The target is the UPF0178 protein TresaDRAFT_1418 from Treponema.

Target sequence: MHKLKIWIDADSAPVLMRRSAAEISSRNKCAVVFVANREIPTENAAEMVVCGEGKDEADNYIIRNASKNDIAITRDILFAERLVEKGITAMNDRGTVFTKDNIQDRLLERSMSMNLAEIGLGSKKKSTYGEKELKKFAATFEAELLRHIAAETYGYTL

Starting minibinder sequence: MYDIDAMTRKERRAVLKELFLEALENLIDLVDEHLEENGPDDLSDEQWNEIYDAARDVSVAYFAIQN

Modelled complex:
Amino acid sequence: MHKLKIWIDADSAPVLMRRSAAEISSRNKCAVVFVANREIPTENAAEMVVCGEGKDEADNYIIRNASKNDIAITRDILFAERLVEKGITAMNDRGTVFTKDNIQDRLLERSMSMNLAEIGLGSKKKSTYGEKELKKFAATFEAELLRHIAAETYGYTL
Amino acid sequence: MYDIDAMTRKERRAVLKELFLEALENLIDLVDEHLEENGPDDLSDEQWNEIYDAARDVSVAYFAIQN
């Protein structure tokens, strides 16, 4: 069992994504932790953490407990920014790995979407999460996981 | 456990290349052993898992070289 952990912000996680993350992590002998404001079925996950319903309690729990070689999965771009600034790898449910370089573009996109929504011009297109999105997530997540396993195994910093 | 951050760049690359080749040779030997004993259609889930684990070790060493 590797020492690195996978942290899943499970309050907004698609079921297909969190199952895939747990399966991939278990197959690679890595522990996964679901963090949410209510109990979520963990299936193959090693641990479930239930936080209070306060706005940032799950986020704060992950920030406080994650190590530098851990991976966090979240849809929350503001939380992803906090992770990146602390040097913790963050990625979303669609296979985007957040970096200092790309996070500003994502923050700008969020700000523009909120402004358009305030005046009624926001997109109403619902995001779908099916096999296409899952395949992209799984490929990216497993590659990142193996990169992190290599760093732990060979004793270097990502 | 290796500590490759303490090495020069040339030393690090040489060590990682050798570890990659060792992982690859282990994968090849394991596949040869299982296929010699059983043939590809007769491998158990446990034998496939051993091959998967060995292939993961090759991938992990590859990612270490890329760093």

All structures and changes in binding described here are computational predictions, not experimental observations.

The first trial, I4F in the binder's N-terminal loop, leaves predicted binding about the same. I4 forms a backbone hydrogen bond with target Y154 and rests against target Y156. Phenylalanine gives these up to lie against Y154, apparently an even trade. The starting design remains the current lead.

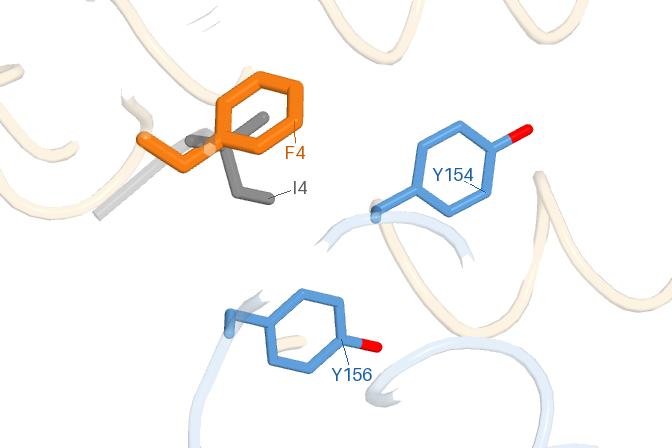
I4F beside target Y154 and Y156, with the old side chain in gray, the new one in orange and target residues in blue. In every panel, a dashed line is a polar contact in that particular model; only those that persist from model to model count as bonds in the text.

R56H, in the binder's second helix, has little effect on predicted binding. R56 hydrogen-bonds to the backbone of target R27 and touches target N28 and L146, but sits near the like charge of target K29. Histidine instead hydrogen-bonds to N28, while binder Y52 loses its bonds to target R27 and E142. Reduced repulsion may offset the lost contacts. R56 stays.

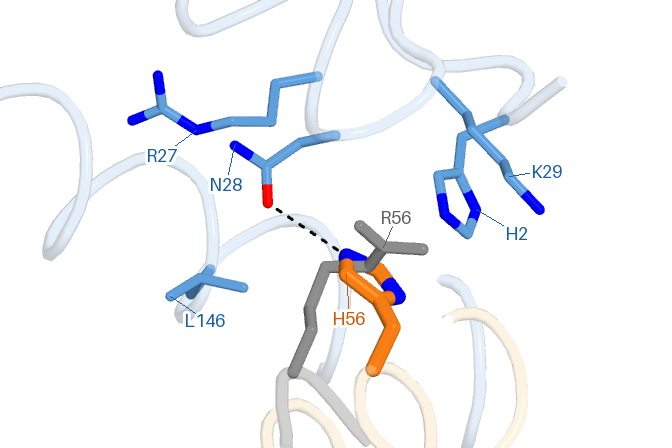
R56H with target R27, N28, K29 and L146.

V60W, in the same helix, is predicted to diminish binding. Valine nestles among target I149, A150 and Y154, whereas the tryptophan variant cannot be placed reliably on the target. Its large ring system probably does not fit, and valine is retained.

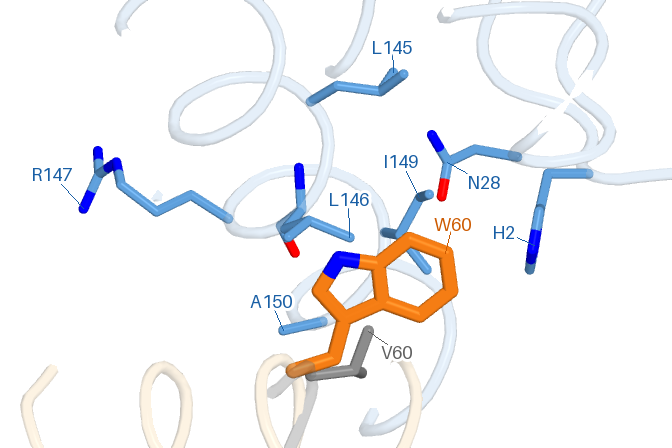
V60W laid onto the earlier design's pose, near target L146, I149 and A150.

F63I, a turn further along, is predicted to boost binding. Phenylalanine contacts target L146 and R147; isoleucine keeps both and adds target A150. The smaller, branched side chain seems to sit more snugly against the target helix, even though binder Y52 loses its hydrogen bond to target R27. This variant becomes the current lead.

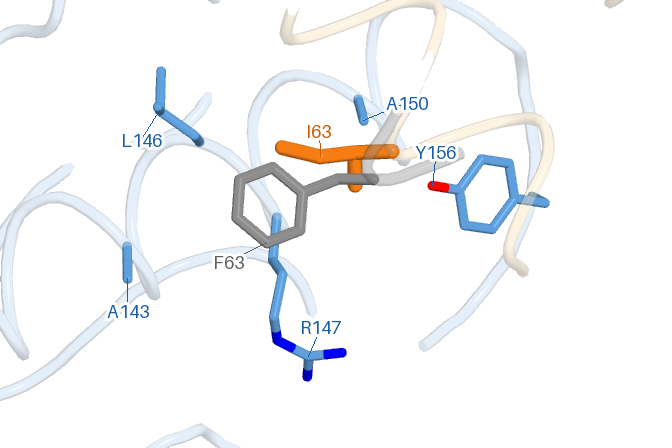
F63I with target L146, R147 and A150.

Tried on this new background, I4F again makes no appreciable difference to predicted binding. Here I4 only grazes target Y154 and G155. Phenylalanine settles against Y154, and the bond from binder Y52 to target R27 returns, but neither contact brings a clear benefit. The substitution is not kept.

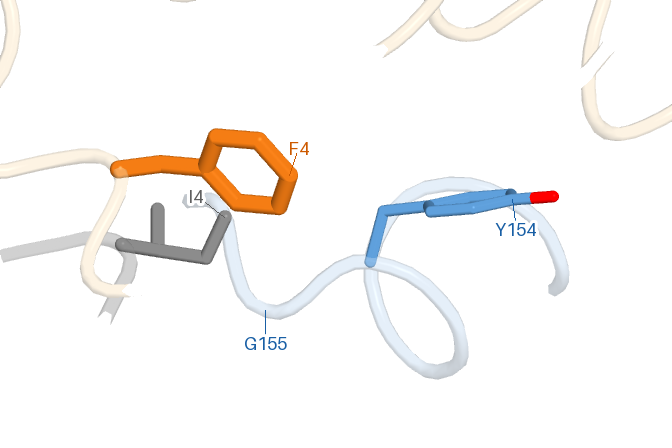
I4F with target Y154 and G155.

With D5K, a charge reversal in the same loop, predicted binding holds steady. Neither aspartate nor lysine keeps a lasting contact with the target in this background, which may be why the charge matters so little. D5 stays.

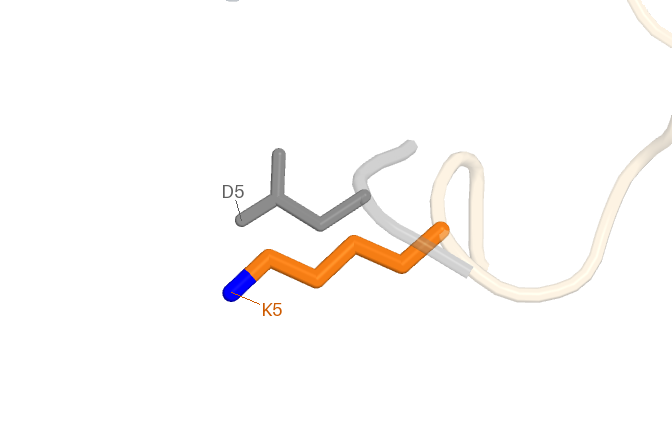
D5K, with no target residue near enough to be drawn.

The next trial pairs I63Q with N67D and is predicted to diminish binding sharply. In the current lead, I63 lies against target L146, R147 and A150, and the terminal N67 touches target Y156. The variant has no dependable bound arrangement and is dropped. Putting a polar amide on a largely nonpolar patch is a plausible cause, although the new charge at position 67 could contribute.

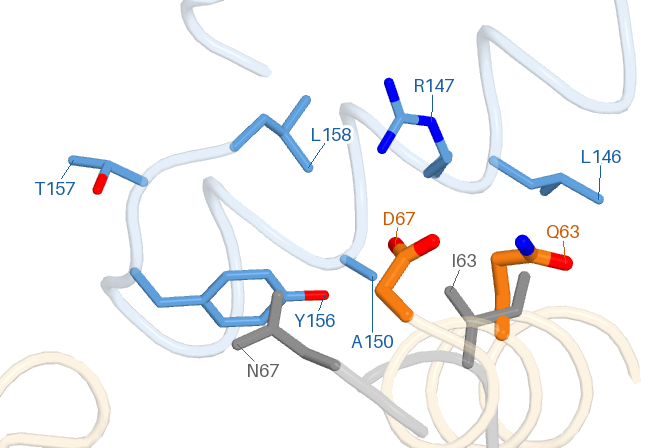
I63Q and N67D with target L146, R147, A150 and Y156.

D53Y and R56E, both in the second helix, together bring a large drop in predicted binding. Binder D53 forms a salt bridge with target K29, while R56 bonds to the backbone of target R27 and leans on target N28 and L146. Tyrosine cannot form that salt bridge, and glutamate cannot donate a hydrogen bond as arginine does. Either loss might matter, but the variant's placement is too uncertain to tell. Neither substitution is kept.

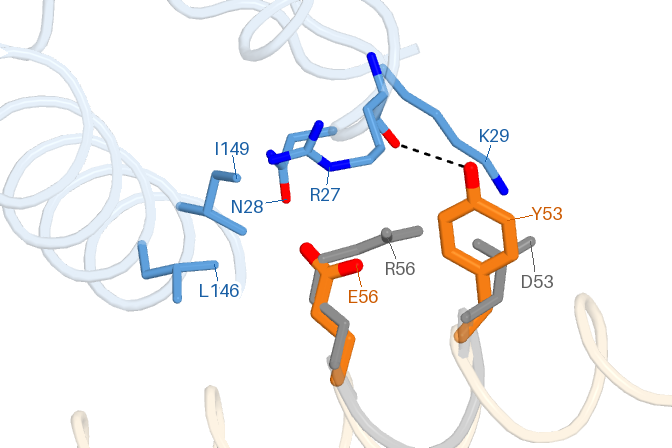
D53Y and R56E with target R27, N28, K29 and L146.

Combining I4H in the loop with L16A in the first helix is predicted to boost binding. H4 makes no stable contact, and A16 still touches target Y154 as leucine did. Elsewhere, binder R12 comes to rest on target Y154 and Y156, and binder Y52 bonds to target N28, while the D53 salt bridge and binder A64's contact with Y156 are lost. A smaller residue at 16 may let the binder settle differently around Y154, though the two substitutions are not tested separately. Both enter the current lead.

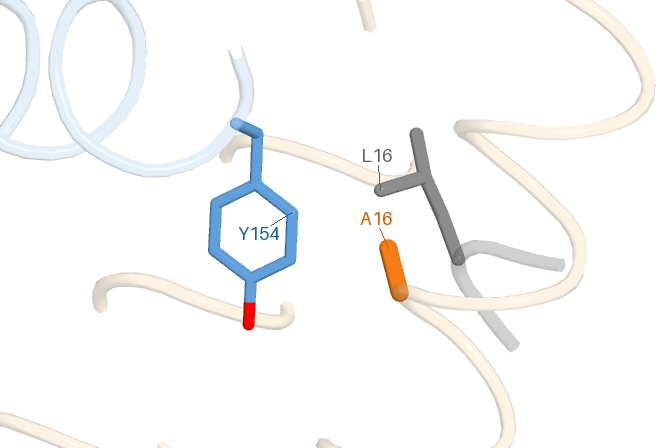
L16A beside target Y154.

S59F with V60Y, in the second helix, is expected to diminish binding greatly. S59 only brushes target L146, while V60 fits against target I149, A150 and Y154. With aromatic rings at both positions, no convincing complex emerges. Crowding is a likely explanation, consistent with V60W, and the pair is set aside.

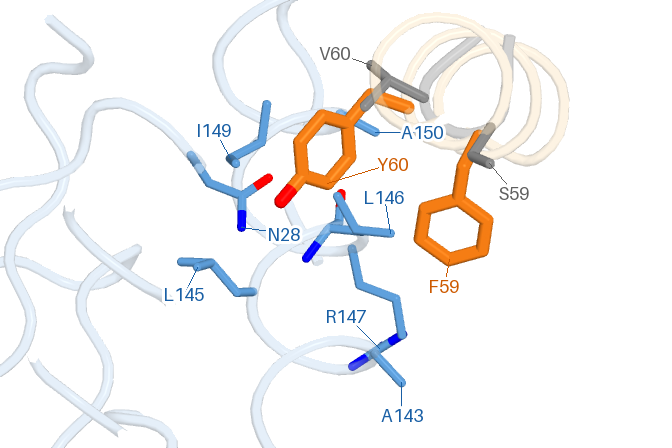
S59F and V60Y laid onto the earlier design's pose, near target L146, I149 and A150.

When A16R is combined with A61K, predicted binding falls steeply. Both alanines border target Y154, A16 in direct contact and A61 only marginally. The variant's bound position is uncertain, but long, positively charged side chains probably suit these close quarters poorly. Both alanines stay.

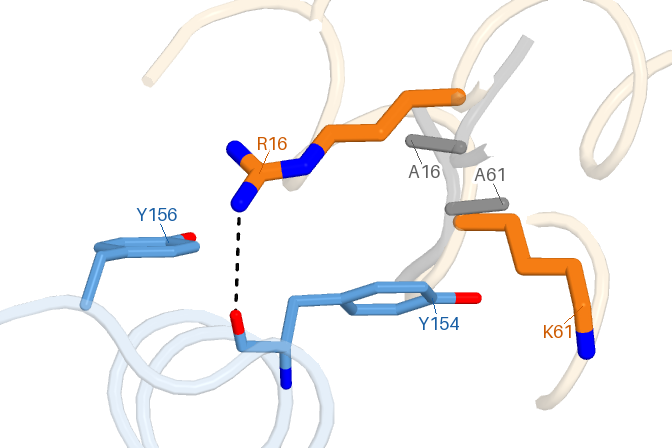
A16R and A61K with target Y154 and Y156.

A64T, near the end of the second helix, is predicted to diminish binding severely. The alanine methyl group sits against target Y154, and the threonine variant finds no reliable fit. Threonine adds a branch and a hydroxyl group and is less favorable in a helix, so either crowding or helix strain could be responsible. A64 is retained.

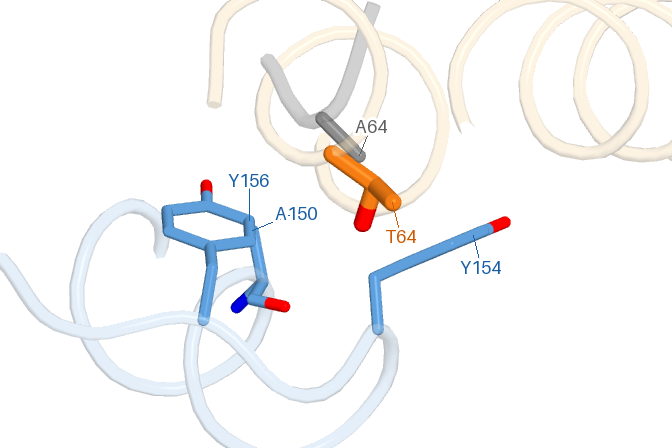
A64T laid onto the earlier design's pose, near target A150, Y154 and Y156.

L19R, in the first helix, together with V60I leaves predicted binding essentially unchanged. Arginine touches target Y154 as leucine did, and isoleucine adds target L146 to valine's contacts, while binder R12 loses touch with Y154. Position 60 thus appears to tolerate a slightly larger aliphatic residue, at least in this pairing. The current lead stays as it is.

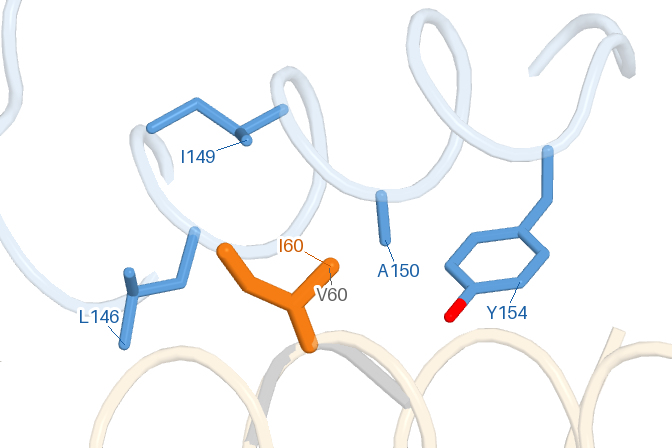
V60I with target L146, I149, A150 and Y154.

H4F together with L19A is predicted to boost binding. Where histidine had no steady partner, F4 lies against target Y154 and Y156, and its backbone hydrogen-bonds to those of target Y154 and G155. Its loop neighbors join in: binder Y2 meets Y154, and binder D5 gains a backbone bond to G155 and contact with Y156. A19 still touches Y154, while binder R12 and A16 lose their contacts there. Shortening residue 19 may make room for the loop to dock. This variant becomes the current lead.

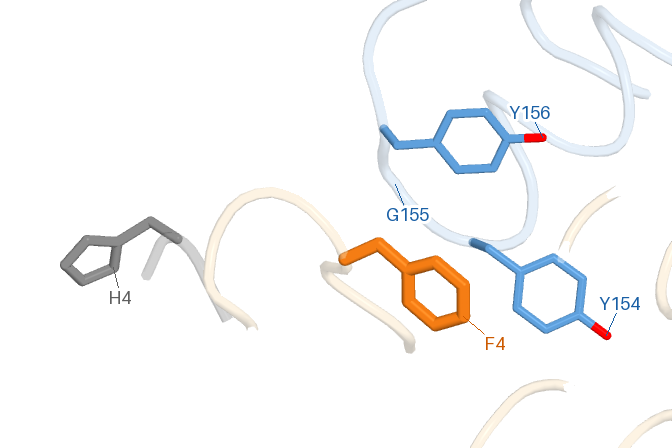
H4F with target Y154, G155 and Y156, the old binder laid onto the new pose.

F4L, on its own, is predicted to diminish binding. Leucine holds no steady contact, and the newly gained interactions of Y2 and D5 disappear as binder R12 and A16 return to the target. The aromatic ring therefore seems to anchor the loop, and F4 is kept. Because I4F made little difference while L16 and L19 were present, the ring's value probably depends on smaller residues at one or both of those positions.

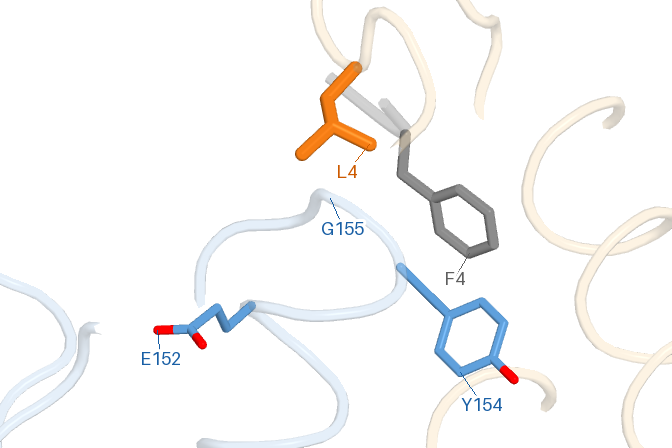
F4L with target E152, Y154 and G155, the old binder laid onto the new pose.

Pairing D53Y with I63Y diminishes predicted binding by a wide margin. The salt bridge from D53 to target K29, present again in the current lead, gives way to a hydrogen bond from Y53 to the backbone of target R27, and binder R56 loses its bonds to target R27 and N28. Y63 touches target L146 and R147 but misses A150, as phenylalanine did. Both substitutions may contribute, and neither is kept.

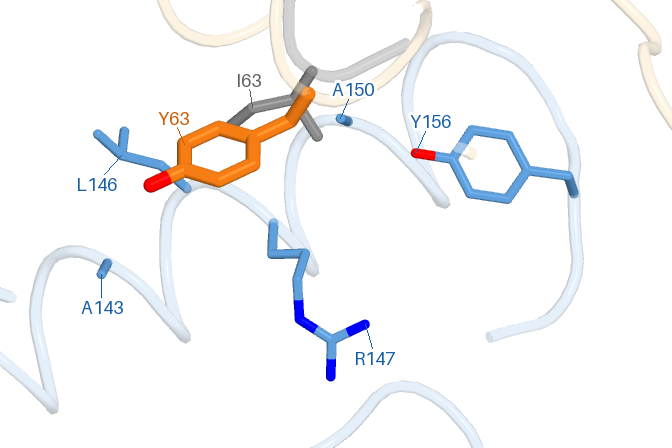
I63Y with target L146, R147 and A150.

The best design overall carries I4F, L16A, L19A and F63I, and is predicted to bind far better than the starting design, with a confidently modelled interface.

Final sequence: MYDFDAMTRKERRAVAKEAFLEALENLIDLVDEHLEENGPDDLSDEQWNEIYDAARDVSVAYIAIQN

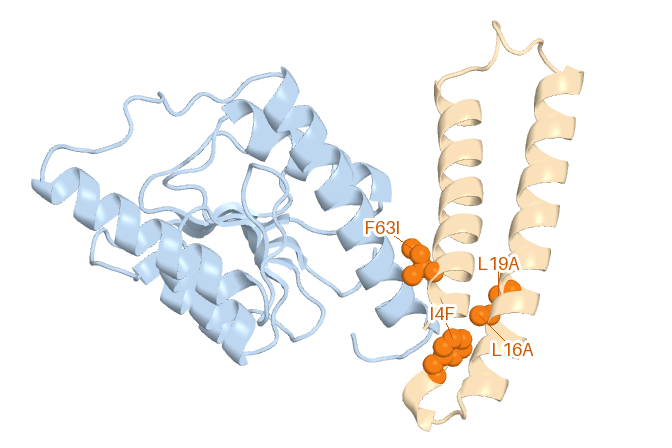
The final complex, with the target in pale blue, the binder in pale orange and side chains that differ from the start as orange spheres.

Against this target, the predictions favor compact, nonpolar side chains facing the helix that bears target L146, I149, A150 and Y154. On the binder, that means valine or possibly isoleucine at 60, isoleucine at 63 and alanine at 64. They also favor phenylalanine at 4 in combination with alanines at 16 and 19, an arrangement in which the binder's loop pairs backbone to backbone with target Y154 and G155 and lies against Y156. At the polar edge, the best design keeps D53 opposite target K29 and R56 bonded to target R27 and N28, although histidine at 56 is tolerated in the starting background.

The predictions argue against aromatic residues at binder positions 60 and 63, threonine at 64, and leucine at 4 once the loop is docked. They also disfavor D53Y with R56E, I63Q with N67D, and long positive side chains at 16 and 61, though those warnings rest on paired substitutions and cannot be assigned to either partner alone.